A tryptophan sits at the centre of this site, a broad aromatic face on a helix, with tyrosines, another tryptophan and a phenylalanine spread around it among small alanines and glycines. It belongs to the TipAS antibiotic-recognition domain-containing protein from Olsenella, of which the sequence below may be one domain; TipAS domains are known for binding thiopeptide antibiotics. Every pose and every verdict here comes from a prediction model's scoring of the interface, and none has been confirmed at the bench.

Target sequence: MDDKDAEKSMPRDYEARAKEHWGETGQWAEYEARWAGRTDAEKEDAGSRLMALFSPFARMRAEGADPGCDEAQRQVEKIQSFIDEHYYTCTREVLAGLGQAYGAGGDFTRNIDAAAGPGAAEFASAAVRVYCEKN

Starting binder, a 73-residue minibinder: QSRRERMESMFRELEELEEAVEELADESEEAVEEAAEESEQGGLLKFLVRQHKKEGRSAVRKIAPSLFILFLQ

Computed backbone of the complex, before any changes:
Amino acid sequence: MDDKDAEKSMPRDYEARAKEHWGETGQWAEYEARWAGRTDAEKEDAGSRLMALFSPFARMRAEGADPGCDEAQRQVEKIQSFIDEHYYTCTREVLAGLGQAYGAGGDFTRNIDAAAGPGAAEFASAAVRVYCEKN
Amino acid sequence: QSRRERMESMFRELEELEEAVEELADESEEAVEEAAEESEQGGLLKFLVRQHKKEGRSAVRKIAPSLFILFLQ
Repeated sequence: MDDKDAEKSMPRDYEARAKEHWGETGQWAEYEARWAGRTDAEKEDAGSRLMALFSPFARMRAEGADPGCDEAQRQVEKIQSFIDEHYYTCTREVLAGLGQAYGAGGDFTRNIDAAAGPGAAEFASAAVRVYCEKN
Repeated sequence: QSRRERMESMFRELEELEEAVEELADESEEAVEEAAEESEQGGLLKFLVRQHKKEGRSAVRKIAPSLFILFLQ
């Protein structure tokens, strides 16, 4: 098995582990349903597009924008709609939980910032919090 | 850090959060606050414990798969 084959199988290994761990949840069922008709290329494209939606938060933070400003709030709505279309039903409760995780300072925070720019995840978390409070 | 190492770290982070929430589900608010102050991710921990107490099933069982799924690709 060369490195190329191992790299391509790595997401499937973790998908199997995650399914074993959380597979009875409604979110997992919706994720599988939304992805059932998609090619590998479409899946990679969706993941890349989702991460690209976080890049404006890094810019807004660098400019000193308020997480509650219209631009930040519209960006949260775009992310919620994208997740709802491509992954699972993204209610306000789910979005609030995701926002808490984005800003928690763990690996998810670091992965978002690595892809989207410094402070993107923390700004996104603050913007999500405002969004969910406004309803 | 390799992609495999990132995925492993994220998976373990969620497993640890699930365990922490379950351990704190029956504890007093004071104990939860103390645990959160000692945790790097104390705010997330408190949020999840509160949701768990409110709903009876762990909010982690809703949020953890939701979060992990977004990083599979």

The tryptophan is target Trp22. In the starting model, binder residues Phe11, Leu14 and Glu18 reach it from helix 1, and Ala64, Pro65 and Phe68 from helix 4. Helix 4 also runs its greasy side chains along the target's tyrosines and Phe108, while helix 3 lies over Ala96, Gly97, Gln100, Ala101 and Ala104.

The first mutant carries Arg4Met/Glu8Leu/Ile63Glu. On helix 1, Arg4 pairs with target Asp13 and touches Met10, and Glu8 bonds to Tyr14 and Arg17; on helix 4, Ile63 rests on Val94 and Gly97. Compared with the starting design, the modelled interface deteriorates sharply, so the start stays the best design so far. Leu8 still touches Arg17, Met4 makes only faint contact, and Glu63 stays against Val94 and Gly97. Probably the lost charge pairs matter, since neither methionine nor leucine can replace them.

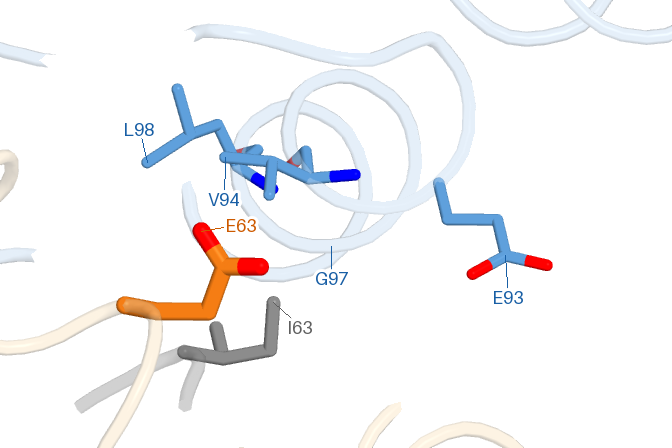
Close-up of Ile63Glu, with the old side chain gray, the new one orange and target residues Glu93, Val94, Gly97 and Leu98 blue. Throughout, dashed lines are the polar contacts of just the one model drawn; a bond that most other predictions lack is treated as absent in the text.

Met7Leu/Phe47Trp/Gln73His comes next. Met7, on helix 1, touches target Met10 and Tyr14; Phe47, on helix 3, covers Ala96, Gly97 and Gln100; Gln73, at the chain's end, lies against Trp35 and Lys43. The modelled interaction gets plainly stronger, and all three edits are carried forward. Trp47 keeps the same three neighbours, His73 adds a hydrogen bond to Tyr31, and Leu7 keeps Tyr14. Trp47's larger aromatic surface may help, but this mutant cannot divide the credit.

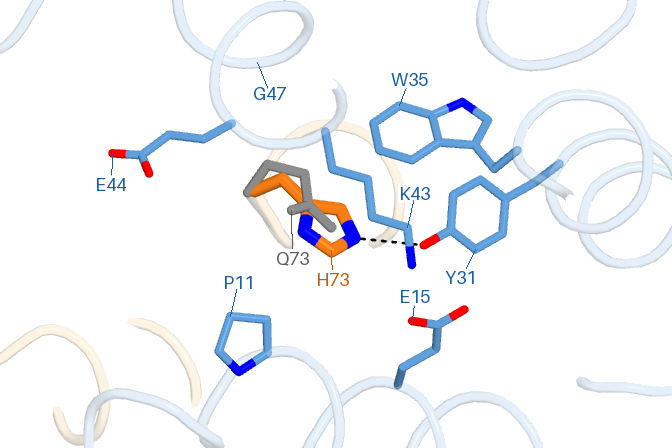
Close-up of Gln73His, with target residues Pro11, Glu15, Tyr31, Trp35, Lys43, Glu44 and Gly47 drawn.

On that new best, a mutant combines Leu7Val/Leu14Pro/Leu67Gln. Leu7 touches target Tyr14, Leu14 sits between Trp22 and Phe108, and Leu67, on helix 4, meets Leu98, Ala101 and Phe108. The edits are expected to reduce affinity severely, and the best design so far is unchanged. The model settles on no reliable arrangement, so there are no new contacts to read. Proline is a well-known helix breaker, which probably contributes.

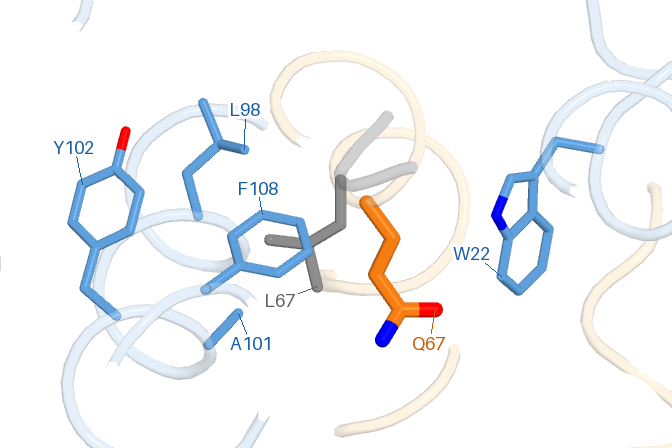
Close-up of Leu67Gln, with target residues Trp22, Leu98, Ala101, Tyr102 and Phe108 drawn.

Leu67Met/Phe71Leu changes two neighbours on helix 4. Leu67 has the contacts just described, and Phe71 fills a space between target Met51, Phe108, Asn111 and Ile112. Against the best design so far, the modelled interface deteriorates, plainly but not drastically, and the edits are dropped. Met67 loses Leu98, while Leu71 holds only Phe108 and Asn111. Leucine is smaller than phenylalanine, which likely leaves that space underfilled.

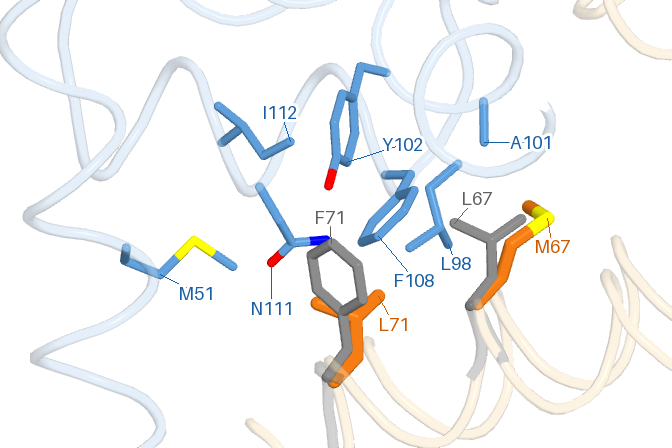
Close-up of Leu67Met/Phe71Leu, with target residues Met51, Leu98, Ala101, Tyr102, Phe108, Asn111 and Ile112 drawn.

Further along the same helix come Phe68Val/Ile69Val/Leu72Arg. Phe68 covers target Tyr14, Ala18 and Trp22; Ile69 nestles among Trp28, Tyr31, Tyr87 and Tyr88; Leu72 touches Tyr14, Glu15 and Tyr31. The modelled interaction gets much weaker, and the best design so far stands. Val68 grazes Ala18 alone and Val69 keeps only Tyr87, though Arg72 gains a salt bridge with Glu15. That new charge pair apparently does not repay the lost bulk.

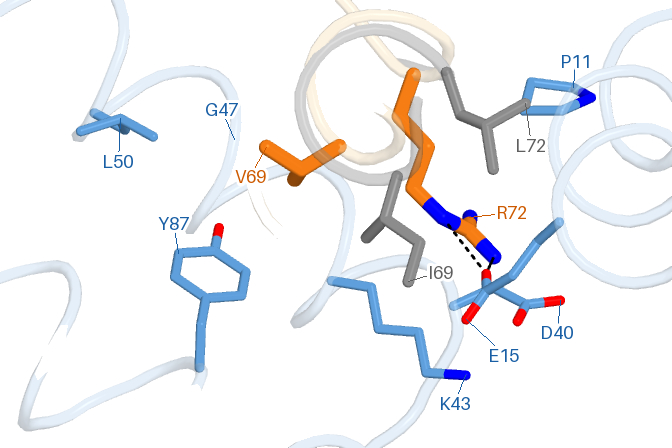
Close-up of Ile69Val/Leu72Arg, the old binder laid onto the new pose, with target residues Pro11, Glu15, Asp40, Lys43, Gly47, Leu50 and Tyr87 drawn.

Trp47Phe/His73Gln returns two positions to their starting residues while leaving Leu7 in place. Trp47 covers target Ala96, Gly97 and Gln100, and His73 bonds to Tyr31 beside Trp35 and Lys43. Affinity is expected to be reduced, to a plain degree, so Trp47 and His73 stay. Phe47 and Gln73 touch the same residues as their predecessors, so the contact pattern explains little. The comparison does show that Trp47 and His73, as a pair, contribute to the earlier gain; a smaller aromatic surface at 47 is one possible reason.

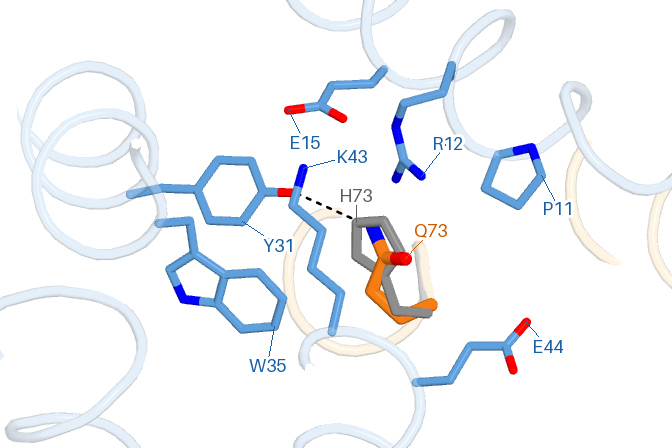
Close-up of His73Gln, with target residues Pro11, Arg12, Glu15, Tyr31, Trp35, Lys43 and Glu44 drawn.

Ile69Tyr/Phe71Met revisits two helix 4 positions: Ile69 in its pocket of target aromatics, and Phe71 against Met51, Phe108, Asn111 and Ile112. Measured against the best design so far, the modelled interface deteriorates greatly, and neither edit is kept. Tyr69 gains hydrogen bonds to Glu15 and Tyr31 but leaves Trp28 and Tyr88, and Met71 holds only Phe108. The new polar bonds seem not to offset the hydrophobic contact given up.

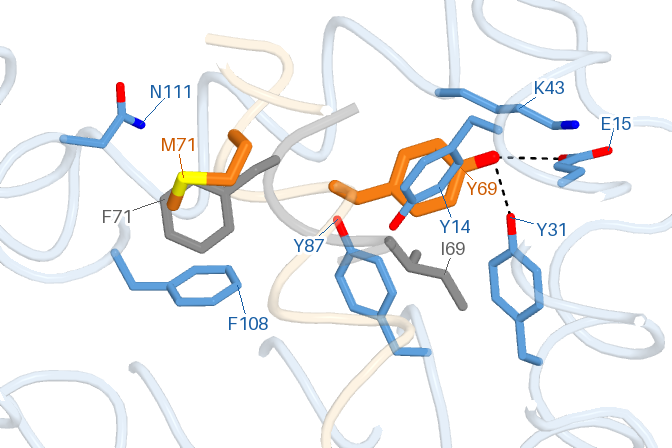
Close-up of Ile69Tyr/Phe71Met, the old binder laid onto the new pose, with target residues Tyr14, Glu15, Tyr31, Lys43, Tyr87, Phe108 and Asn111 drawn.

Another mutant has Leu14Phe/Leu44Lys. Leu14 bridges target Trp22 and Phe108, while Leu44, on helix 3, meets Gln100, Ala101 and Ala104. A large loss of affinity is expected, and the best design so far holds. Again no trustworthy pose emerges. A lysine charge facing two alanines is a plausible part of the problem.

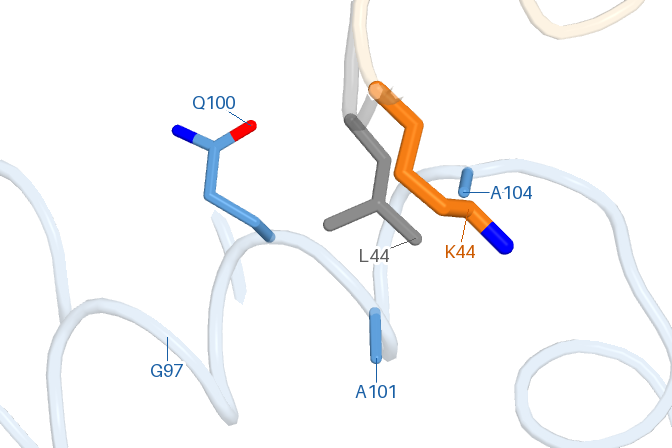
Close-up of Leu44Lys, with target residues Gly97, Gln100, Ala101 and Ala104 drawn.

Ser9Val/Leu14Phe/Ala64Leu brings Phe14 back in other company. Ser9 hydrogen-bonds to target Asp107, Leu14 touches Trp22 and Phe108, and Ala64 sits on Trp22. The modelled interaction gets plainly weaker, and the edits are not carried forward. Phe14 and Leu64 both keep Trp22, but Phe14 loses Phe108 and Val9 just grazes Asp107. Valine's side chain cannot hydrogen-bond, a likely share of the cost.

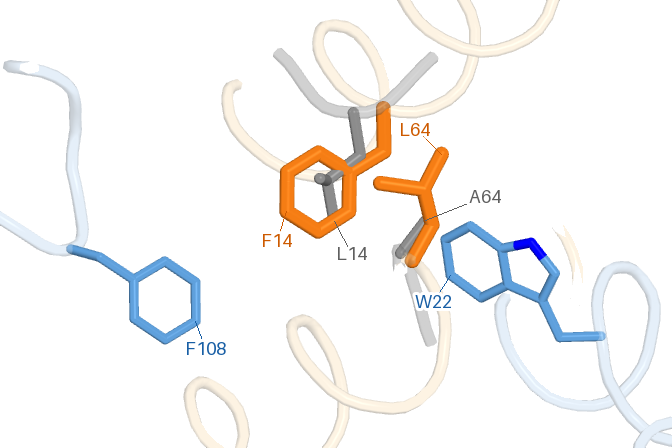
Close-up of Leu14Phe/Ala64Leu, with target residues Trp22 and Phe108 drawn.

With Leu44Gln/Ala64Phe/Leu67Arg, three contact positions change together: Leu44 over target Gln100, Ala101 and Ala104, Ala64 on Trp22, and Leu67 against Leu98, Ala101 and Phe108. The modelled interface deteriorates drastically relative to the best design so far, which remains in place. No dependable pose results. Arginine's charge suits the greasy surroundings of position 67 poorly, though the three effects cannot be separated.

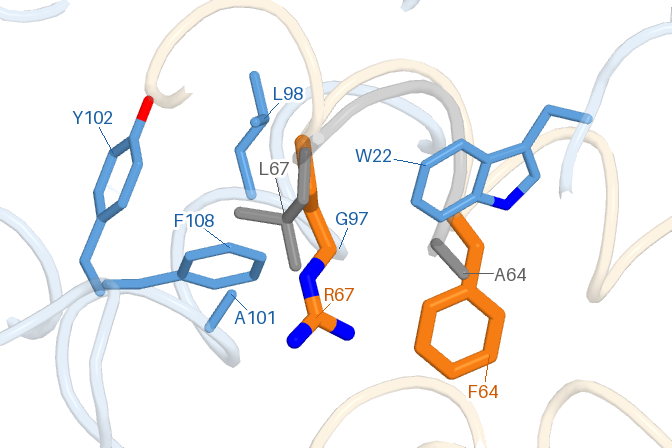
Close-up of Ala64Phe/Leu67Arg, with target residues Trp22, Gly97, Leu98, Ala101, Tyr102 and Phe108 drawn.

Leu14Gln/Phe71Leu pairs a helix 1 edit at target Trp22 and Phe108 with a helix 4 edit at Met51, Phe108, Asn111 and Ile112. The pair is expected to reduce affinity strongly, and both residues revert. Gln14 keeps Trp22 but not Phe108; Leu71 loses only Asn111. A polar glutamine is probably a poor match for two aromatic neighbours.

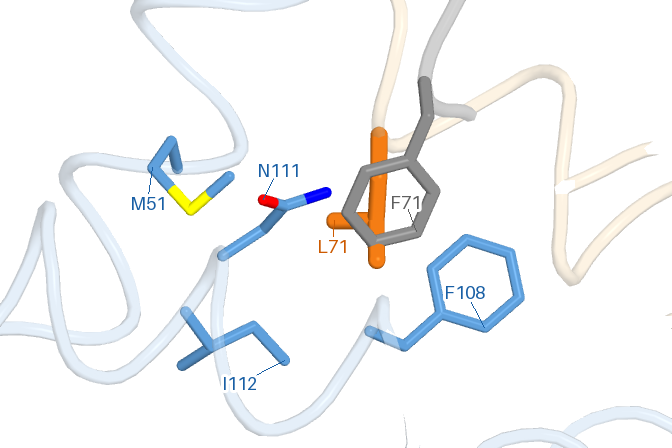
Close-up of Phe71Leu, with target residues Met51, Phe108, Asn111 and Ile112 drawn.

Ile69Glu/Leu70Ala/Phe71Met alters three consecutive residues. Ile69 and Phe71 have the contacts given above, and Leu70 reaches target Leu50, Ile83, Tyr87, Tyr88 and Leu98. The modelled interaction gets far weaker, leaving the best design so far untouched. Glu69 bonds to Tyr31 but lies near the like-charged Glu15, Ala70 has only slight contact with Leu50 and Met51, and Met71 keeps Phe108 alone. Alanine is probably too small to fill leucine's place.

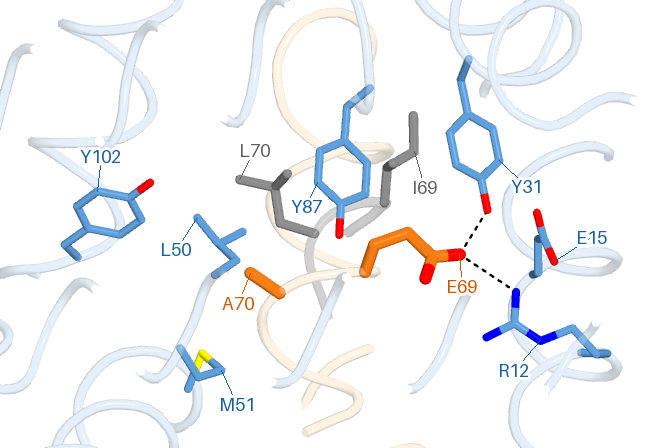
Close-up of Ile69Glu/Leu70Ala, with target residues Arg12, Glu15, Tyr31, Leu50, Met51, Tyr87 and Tyr102 drawn.

In Leu67Phe/Leu72Ile, both replacements stay hydrophobic. Leu67 meets target Leu98, Ala101 and Phe108; Leu72 meets Tyr14, Glu15 and Tyr31. Set against the best design so far, the modelled interface deteriorates severely, and the leucines stay. Yet Phe67 keeps all its neighbours and adds Gly97, while Ile72 trades Tyr14 for Pro11 and Trp28. These contacts do not explain the size of the loss.

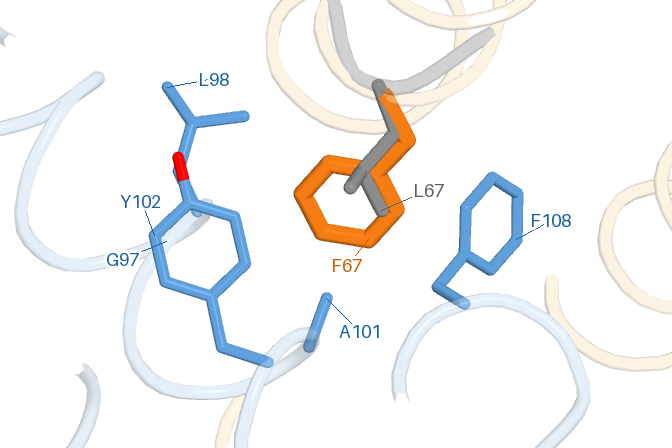
Close-up of Leu67Phe, with target residues Gly97, Leu98, Ala101, Tyr102 and Phe108 drawn.

Phe71Leu/His73Ile touches the end of helix 4 and the chain's last residue. Phe71 fills the space by target Met51, Phe108, Asn111 and Ile112; His73 bonds to Tyr31 and lies on Trp35 and Lys43. Affinity is expected to be greatly reduced, and the edits are discarded. Leu71 retains only Phe108, and Ile73 shifts to Lys43, Ala46, Gly47 and Tyr87. Isoleucine's side chain cannot form the bond to Tyr31, which may add to the cost.

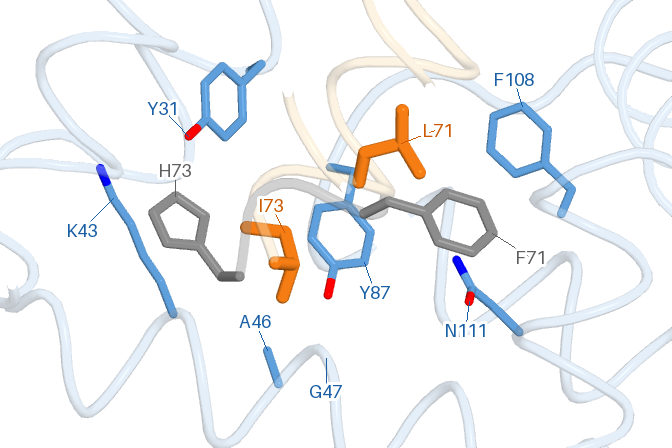
Close-up of Phe71Leu/His73Ile, with target residues Tyr31, Lys43, Ala46, Gly47, Tyr87, Phe108 and Asn111 drawn.

Arg6Glu/Ser39Phe moves to the edge. Arg6, on helix 1, hydrogen-bonds to target Asn111, and Ser39, in a loop, has no steady target contact. The modelled interface improves plainly, making this the best design so far, with both edits carried forward. Glu6 only brushes Asn111 and Phe39 still touches nothing steadily, so the contacts do not account for the gain.

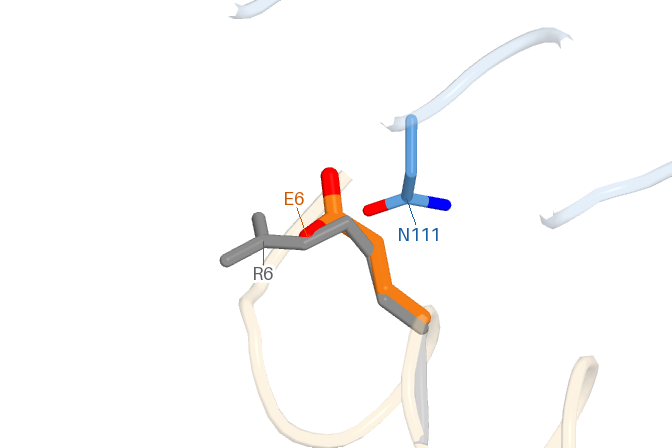
Close-up of Arg6Glu, with target residue Asn111 drawn.

Lys54Arg/Phe68Tyr is built on that design. Lys54, on helix 3, has no steady target contact; Phe68 covers target Tyr14, Ala18 and Trp22. The modelled interaction is essentially unchanged, so the best design so far keeps Lys54 and Phe68. Tyr68 holds Ala18 and Trp22 but not Tyr14. Tyrosine retains an aromatic ring, which may be why little changes.

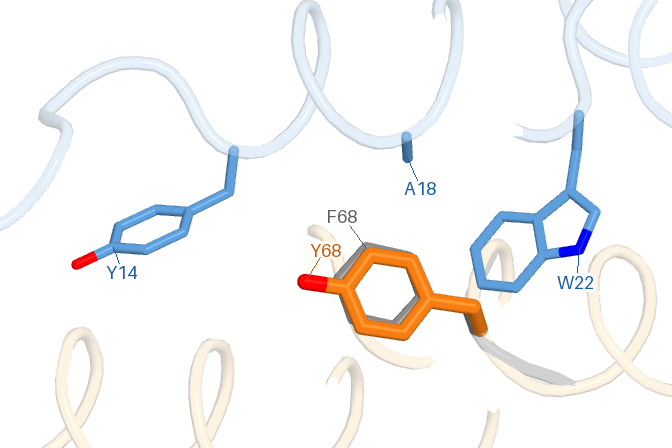
Close-up of Phe68Tyr, with target residues Tyr14, Ala18 and Trp22 drawn.

The overall best is therefore the start plus Met7Leu, Phe47Trp, Gln73His, Arg6Glu and Ser39Phe, with a predicted interface much stronger than the starting one.

Final binder: QSRREELESMFRELEELEEAVEELADESEEAVEEAAEEFEQGGLLKWLVRQHKKEGRSAVRKIAPSLFILFLH

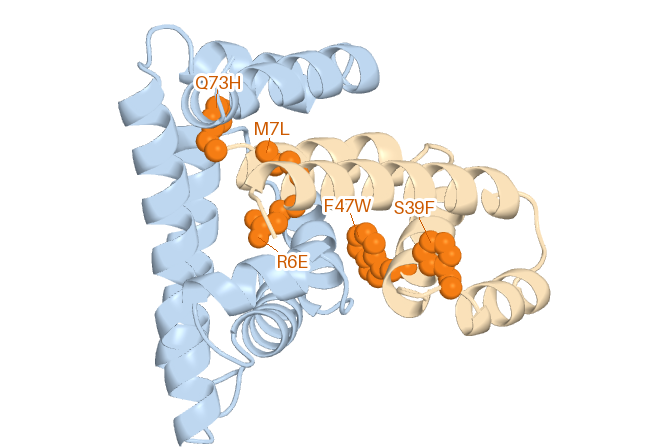
The whole final complex, target pale blue and binder pale orange, with the side chains that differ from the start as orange spheres.

The predictions favor a binder that lays a greasy helix 4 across this target's aromatics. Leu67, Ile69, Leu70, Phe71 and Leu72 carry much of that surface, and every replacement tried there came with a loss, though always alongside other edits. Position 68 seems to want an aromatic ring: tyrosine is tolerated, while valine appears in a much weaker mutant. On helix 1, Leu14 suits the gap between target Trp22 and Phe108, with Ser9 and Glu8 supplying polar partners for Asp107, Tyr14 and Arg17. On helix 3, leucine at 44 and tryptophan at 47 suit the shallow alanine and glycine surface, and His73 works with Trp47 at the far end. What to avoid, as far as combined edits can tell, is charge or polarity at buried positions 14, 44 and 67, proline within helix 1, and trimmed side chains along helix 4. A new hydrogen bond or salt bridge does not reliably buy back lost hydrophobic contact, and the gain with Glu6 and Phe39 is a reminder that contacts alone do not tell the whole story.